# Side-chain swaps in a minibinder against SmtB

The target was the transcriptional repressor SmtB from Pseudomonadota.

Target sequence: MAAHELTDDRVVELAEMFRLMGDPSRLKIIVACLNAPMCVSDIAAKYGMSQPLVSHHLRLLRAARVLRAERRGKQVFYEAADDHVKRVIGDMTEHVCEQPVPEVIDIEDAPRR

Starting binder sequence: SPGRPGREEARELYLAADELLKLLEAGESAEAMKRVVRRHSEGASEAAMEFFDDIEELIEQFRTGKLSRADFRELLEQFRKDFRGFWERLRAQ

This is the structural model for those sequences.
Amino acid sequence: MAAHELTDDRVVELAEMFRLMGDPSRLKIIVACLNAPMCVSDIAAKYGMSQPLVSHHLRLLRAARVLRAERRGKQVFYEAADDHVKRVIGDMTEHVCEQPVPEVIDIEDAPRR
Amino acid sequence: SPGRPGREEARELYLAADELLKLLEAGESAEAMKRVVRRHSEGASEAAMEFFDDIEELIEQFRTGKLSRADFRELLEQFRKDFRGFWERLRAQ
């Protein structure tokens, strides 16, 4: 994995994937697509988003190789591009969901860390 | 690779979105906006043309009233933001 160089183009590509995924609306779309293939209208209805906005997000995510598109009859369905994307986003989603906020008692008089 | 614009094309997409925002704020016609898209998409790869076609479809939806001015502005702002980051801004930070 880390044995090979990241060219400037690959660094830019990877950074763009993270930038695109860092948008809350796009994260919702990505997570939905991990669970099941989704089309534009289903995503728009699920999140109360306009179809043009959803379509824009999906095209960017496909171009960035976060999602892939598959035609099923008259509609195009989107899903995770591969198992790498599934694992990264799935793991981060579980990480966020597993952490209840610990109760923090303000003990400013206690020794600081 | 198929479906991914190059660095130059990402810049053209950014510039197009920015110019369209200016035209929208100035109350210019959908025809003027389509001319902007045509100019920036000149010689674009198939990958970049997919994005330019999306933008042109939005201009048409705005022209026909299917897309409000406020919603169109928000979409163009999203485009501008996304295309700025789509390529090289990491190395200029």

Nothing here rests on measurement: every structure and every effect on binding was predicted.

## 1. Aspartate 82 to asparagine

Swapping the binder's aspartate 82 to asparagine gave a mutant that scored far below the starting design, the initial reference. From helix 4, Asp82 had formed a salt bridge with target Arg26, hydrogen-bonded to target His56 and rested against target Leu60. Asparagine has a similar shape but no charge, and the mutant could not be placed reliably on the target. This suggested that the charge helped anchor the binder, and Asp82 was retained.

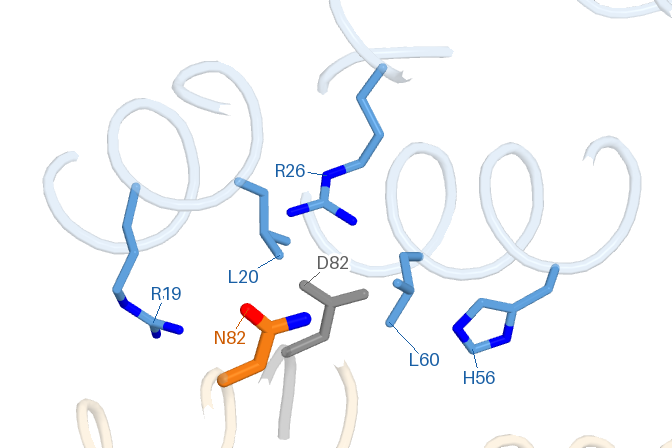
Binder aspartate 82 (gray) to asparagine (orange), with target Arg19, Leu20, Arg26, His56 and Leu60 in blue. These views use one predicted model apiece and draw its polar contacts as dashes; the text goes by what most predictions agree on, which may be fewer bonds.

## 2. Arginine 89 to phenylalanine

Changing arginine 89 to phenylalanine was predicted to boost binding. The arginine, on binder helix 4, had made no lasting contact, whereas the ring lay against target Val12, Ala15 and Glu16. Elsewhere, binder Lys81 gained a salt bridge to target Asp23, while binder Phe51 and Phe83 lost touch with target Ala63 and Leu60, respectively. Covering the nonpolar surface of this target helix probably explained the gain. The mutant became the reference.

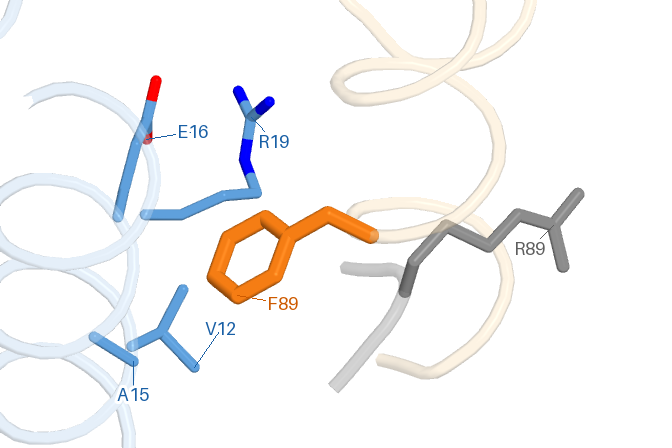
Arginine 89 to phenylalanine, beside target Val12, Ala15, Glu16 and Arg19.

## 3. Leucine 58 to asparagine

Computed binding went up sharply with the swap of leucine 58 to asparagine. The leucine, on binder helix 3, had pressed against target Pro52. Asparagine only grazed that proline, and Leu67 in a binder loop now met it instead. A smaller, polar residue may have let the loop settle closer, although the contacts hardly accounted for so large a gain. Asn58 joined Phe89 in the reference.

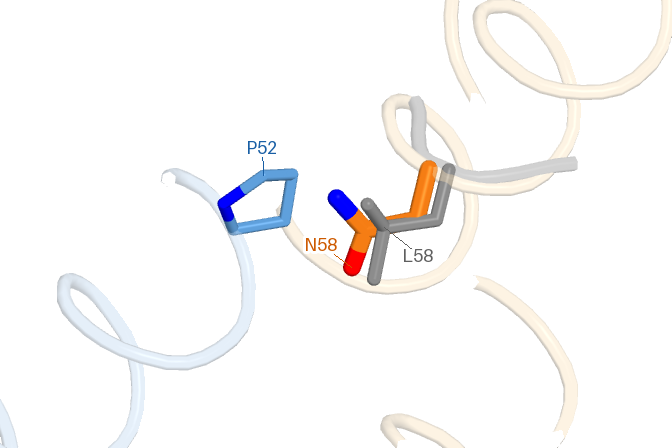
Leucine 58 to asparagine, near target Pro52.

## 4. Aspartate 82 to asparagine

Repeated in the updated reference, the swap of aspartate 82 to asparagine was predicted to diminish binding. This time the complex kept a defined arrangement, with the amide hydrogen-bonded to target Arg26 and His56 and lying against target Leu60. Several nearby contacts shifted, and binder Gln78 left target His57. Removing the charge ended a close approach to the like charge of target Asp23, but losing the salt bridge to Arg26 apparently cost more. The reference kept its aspartate.

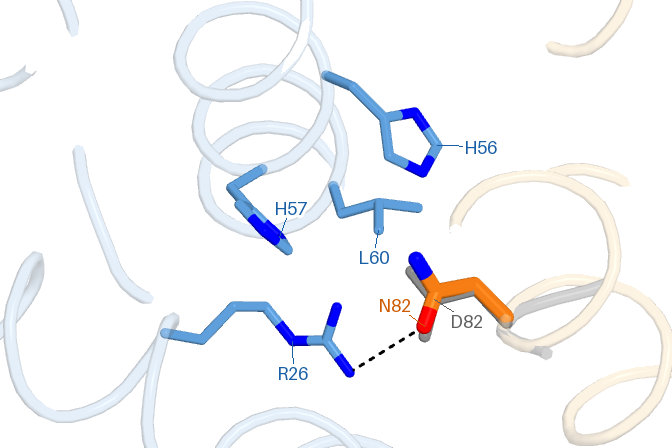
Aspartate 82 to asparagine, among target Arg26, His56, His57 and Leu60.

## 5. Aspartate 71 to leucine

The aspartate 71 to leucine mutant was predicted to bind more weakly than the reference and was dropped. Both side chains touched target Ser50 from binder helix 4, so leucine found no new partner, and binder Glu74 lost its contact with target Leu53. A small polar residue in a target loop plausibly offered too little shelter for a hydrophobic side chain.

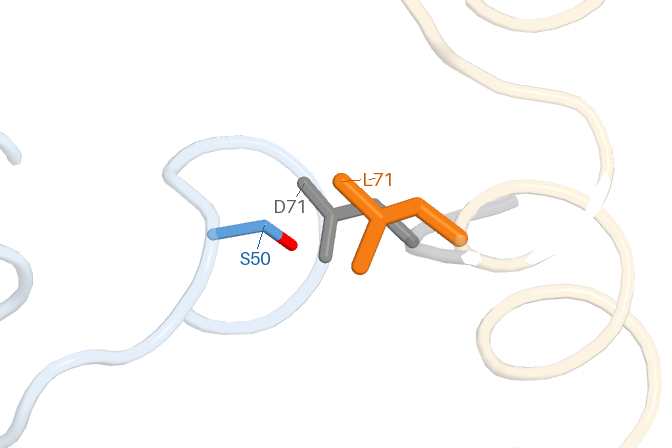
Aspartate 71 to leucine, next to target Ser50.

## 6. Glutamate 74 to lysine

Swapping glutamate 74 to lysine left computed binding about level, and the reference stood. The glutamate, on binder helix 4, had leaned on target Leu53, while lysine found no stable partner. Because neither the lost contact nor the reversed charge registered, this position seemed to contribute little.

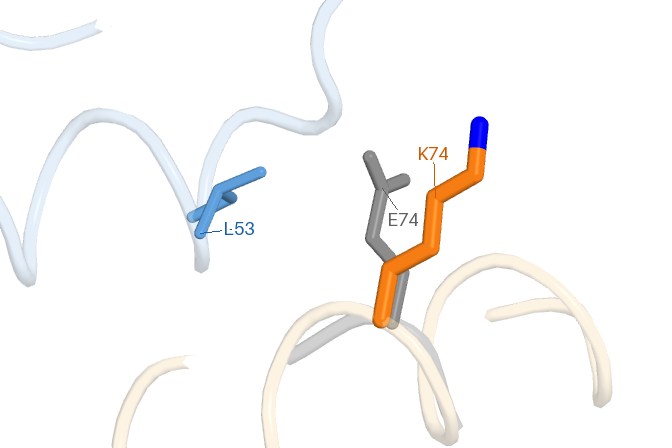
Glutamate 74 to lysine, with target Leu53.

## 7. Serine 1 to lysine

The change of serine 1 to lysine was expected neither to help nor to hurt, and it was not kept. Neither residue engaged the target consistently from the tip of the binder's N-terminal loop. An added charge usually achieves little unless it is held near a partner.

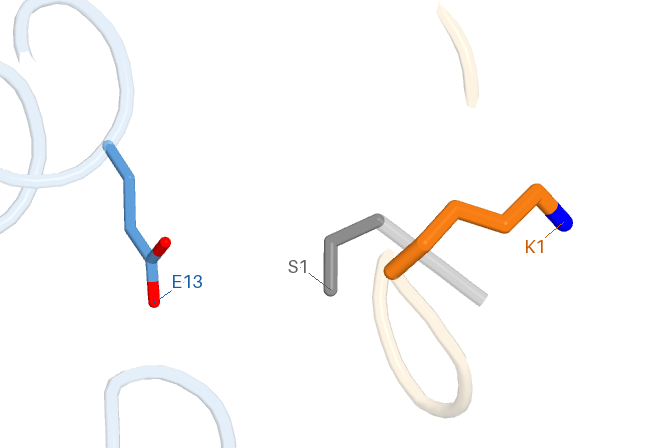
Serine 1 to lysine, with target Glu13.

## 8. Arginine 4 to tryptophan

With arginine 4 changed to tryptophan, the mutant scored about even with the reference and was set aside. The arginine, in the binder's N-terminal loop, had only brushed target Glu16. Tryptophan spread across target Leu20, Leu60, Ala63 and Ala64 and hydrogen-bonded to the Ala63 backbone, while binder Phe83 parted from target His56. The new contacts brought no net benefit, perhaps because ordering a flexible terminus offset them.

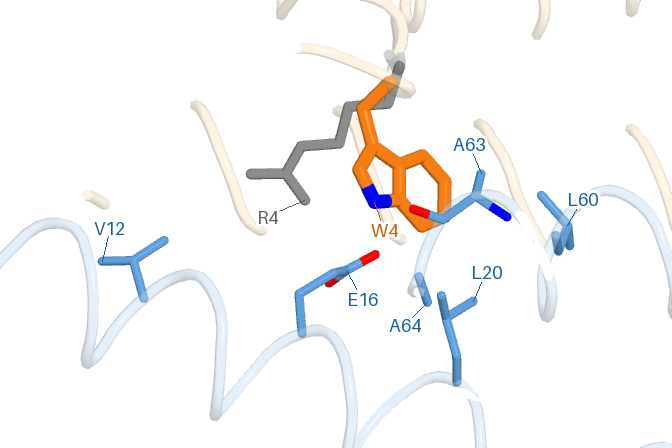
Arginine 4 to tryptophan, with target Val12, Glu16, Leu20, Leu60, Ala63 and Ala64.

## 9. Glutamine 78 to asparagine

Shortening glutamine 78 to asparagine had little effect on computed binding. From binder helix 4, glutamine had hydrogen-bonded to target Asp23 and touched target Leu53 and His57; asparagine reached only Leu53. Either the lost interactions were worth little, or repacking around binder Asp82 and Phe83 compensated. Gln78 stayed.

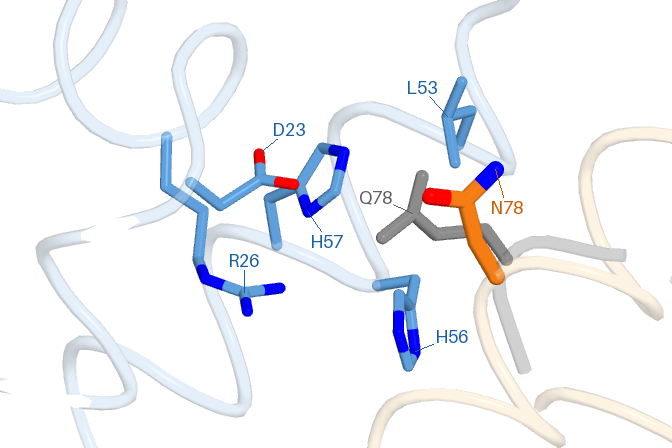
Glutamine 78 to asparagine, among target Asp23, Arg26, Leu53, His56 and His57.

## 10. Glycine 3 to glutamine

The glycine 3 to glutamine mutant was predicted to bind about as tightly as the reference, which remained in place. Glycine had skimmed target Ala63, and glutamine made no persistent contact. The binder's N-terminal loop again appeared indifferent to its side chains.

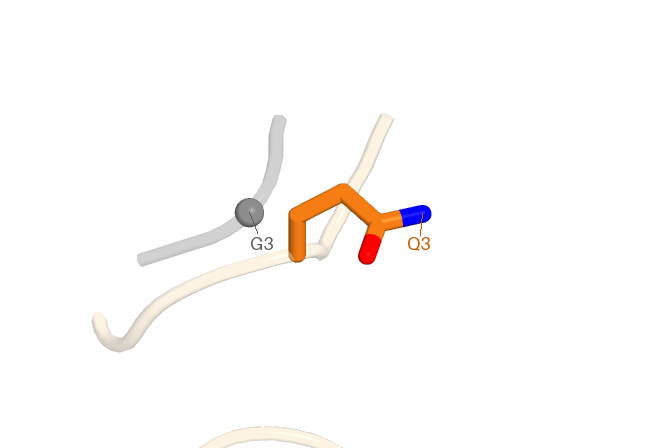
Glycine 3 to glutamine, with no target residue near enough to be drawn.

## 11. Leucine 67 to arginine

Computed binding held steady when leucine 67 was swapped to arginine, and the swap was not adopted. This binder loop position still met target Pro52, presumably because the hydrocarbon stem of arginine could stand in for leucine. Among other shifts, salt bridges vanished between binder Glu50 and target Arg59 and between binder Lys81 and target Asp23, hinting that neither was essential.

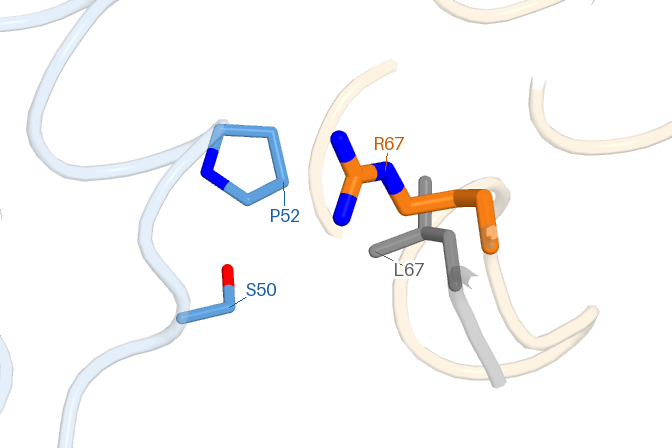
Leucine 67 to arginine, beside target Ser50 and Pro52.

## 12. Aspartate 82 to proline

Changing aspartate 82 to proline was expected to hurt severely, and the mutant was discarded. No dependable model of the complex emerged. Proline cannot reproduce the carboxylate's bonds to target Arg26 and His56, and because it lacks a backbone amide hydrogen, it may also have distorted binder helix 4.

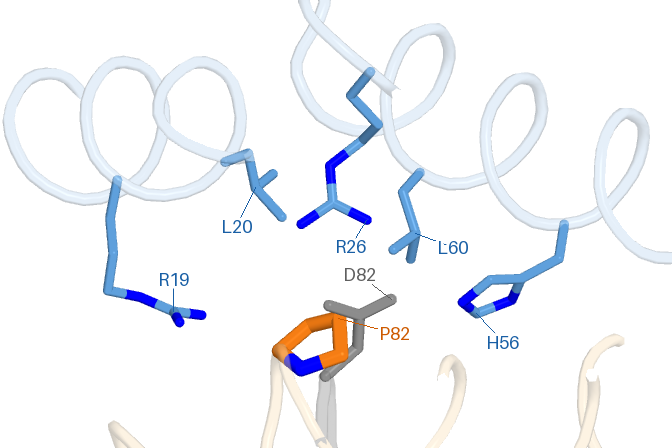
Aspartate 82 to proline, overlaid on the reference's pose, with target Arg19, Leu20, Arg26, His56 and Leu60.

## 13. Phenylalanine 51 to glutamine

The swap of phenylalanine 51 to glutamine was predicted to leave binding essentially unchanged. The ring, on binder helix 3, had lain against target Arg59 and Leu60, and glutamine retained only the Arg59 contact. An aromatic group seemed dispensable here, possibly because binder helix 4 also covered Leu60. The reference kept Phe51.

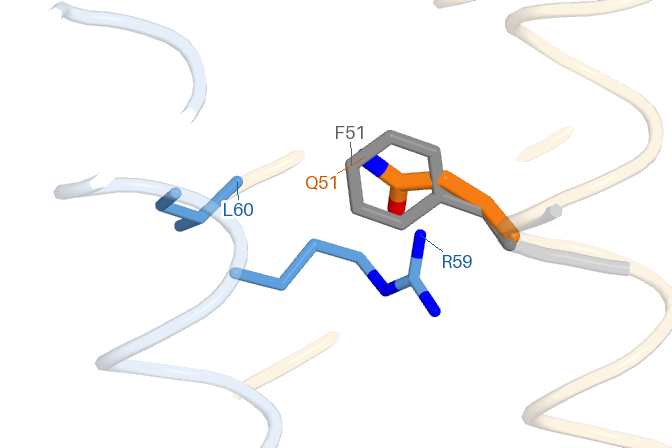
Phenylalanine 51 to glutamine, next to target Arg59 and Leu60.

## 14. Glutamate 74 to glutamine

Converting glutamate 74 to glutamine produced a mutant that scored level with the reference and was not carried forward. The amide touched target Leu53 just as the acid had. Together with the lysine mutant, this implied that the target had no particular charge preference at this binder position.

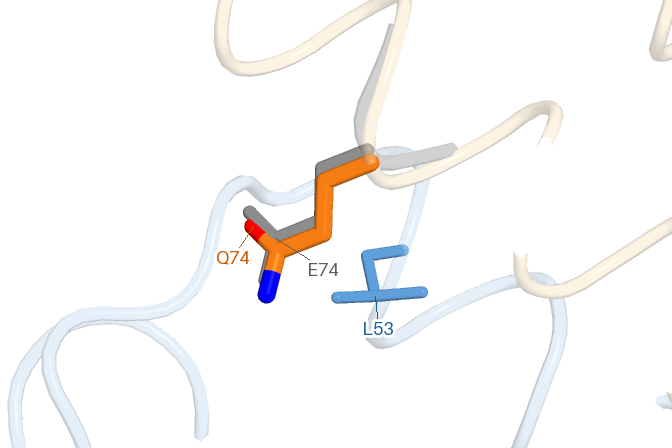
Glutamate 74 to glutamine, beside target Leu53.

## 15. Aspartate 82 to lysine

The aspartate 82 to lysine mutant was predicted to bind far more weakly and was rejected. Its placement on the target was too uncertain for contacts to be assigned. Lysine would put a positive charge where the binder had paired with target Arg26, probably turning attraction into repulsion.

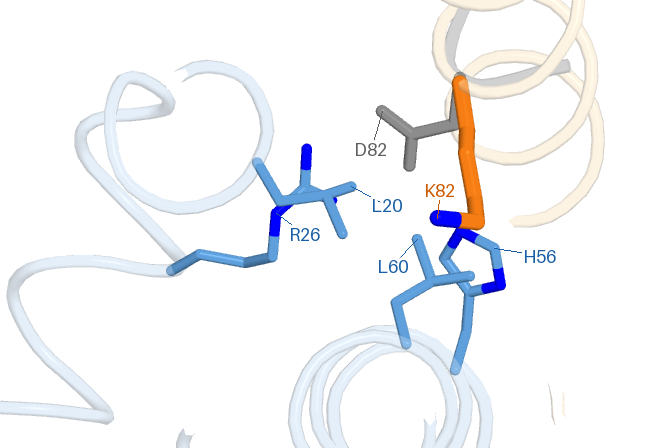
Aspartate 82 to lysine, overlaid on the reference's pose, with target Leu20, Arg26, His56 and Leu60.

## 16. Aspartate 82 to glutamate

When aspartate 82 was lengthened to glutamate, computed binding went down steeply, so the reference was unchanged. Glutamate formed salt bridges with target Arg19 and Arg26 but lost the hydrogen bond to target His56. Nearby, binder Phe86 left target Leu20 and binder Lys81 separated from target Asp23, among other rearrangements. Charge alone seemed insufficient: taken together, the swaps at this position pointed to a need for a carboxylate at aspartate's shorter reach.

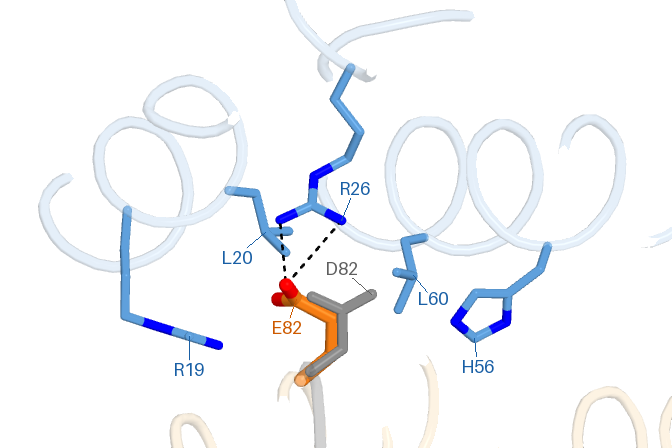
Aspartate 82 to glutamate, among target Arg19, Leu20, Arg26, His56 and Leu60.

## 17. Aspartate 54 to alanine

Trimming aspartate 54 to alanine was expected to help, and the mutant became the reference. The aspartate, on binder helix 3, had formed a salt bridge with target Arg59, which alanine scarcely reached. Bridges from binder Glu50 to target Arg59 and from binder Lys81 to target Asp23 also disappeared. Meanwhile, binder Leu75 gained contact with target His56, and binder Phe83 moved from that histidine to target Leu60. The contacts gave no clear explanation, but exposed ion pairs often barely repay the cost of shedding water, and the repacking may have been worth more.

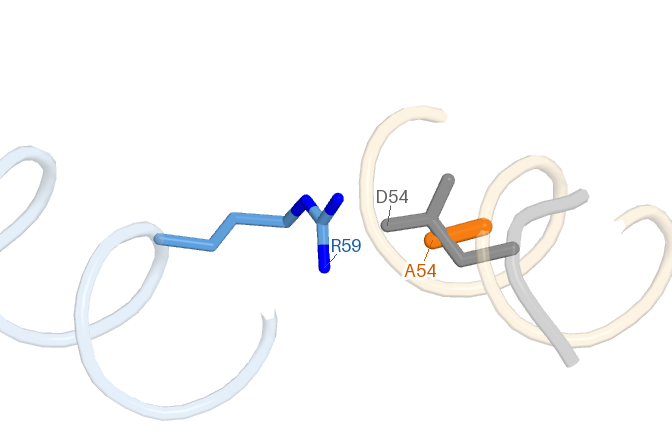
Aspartate 54 to alanine, near target Arg59.

## The resulting design and the preferences of SmtB

The best design combined arginine 89 to phenylalanine, leucine 58 to asparagine and aspartate 54 to alanine. It scored far above the start, and its interface was modelled with confidence.

Final binder sequence: SPGRPGREEARELYLAADELLKLLEAGESAEAMKRVVRRHSEGASEAAMEFFDAIEENIEQFRTGKLSRADFRELLEQFRKDFRGFWEFLRAQ

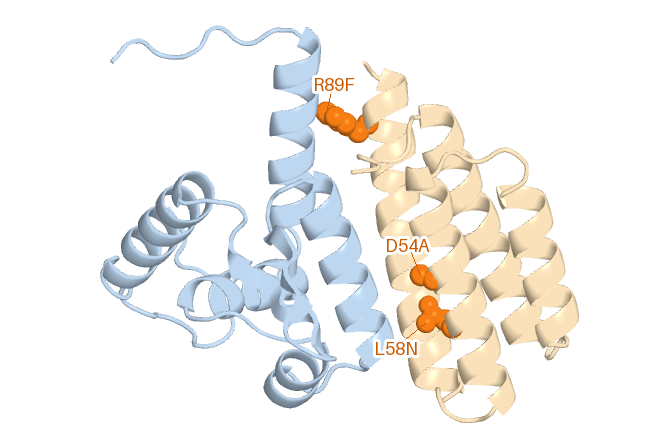
The whole final complex, with the target in pale blue, the binder in pale orange and the side chains that differ from the start as orange spheres.

In the models, binder helix 4 carried most of the interface. The predictions most clearly favored aspartate at binder position 82, facing target Arg26 and His56, where asparagine, glutamate, lysine and proline all fared worse. They also favored phenylalanine over arginine at position 89, against target Val12, Ala15, Glu16 and Arg19. Binder Leu75, Phe79, Phe83 and Phe86 formed a hydrophobic strip over target Pro52, Leu53, His56, Leu60 and Leu20, although no swap tested them.

On binder helix 3, the predictions favored smaller, uncharged side chains: alanine at 54, opposite target Arg59, and asparagine at 58, beside target Pro52. Binder positions 1, 3, 4, 51, 67, 74 and 78 tolerated the swaps tried without benefiting. The predictions argued against altering the charge or length of binder Asp82, against replacing binder Asp71 with leucine beside target Ser50, and against assuming that an extra contact or salt bridge would improve a design.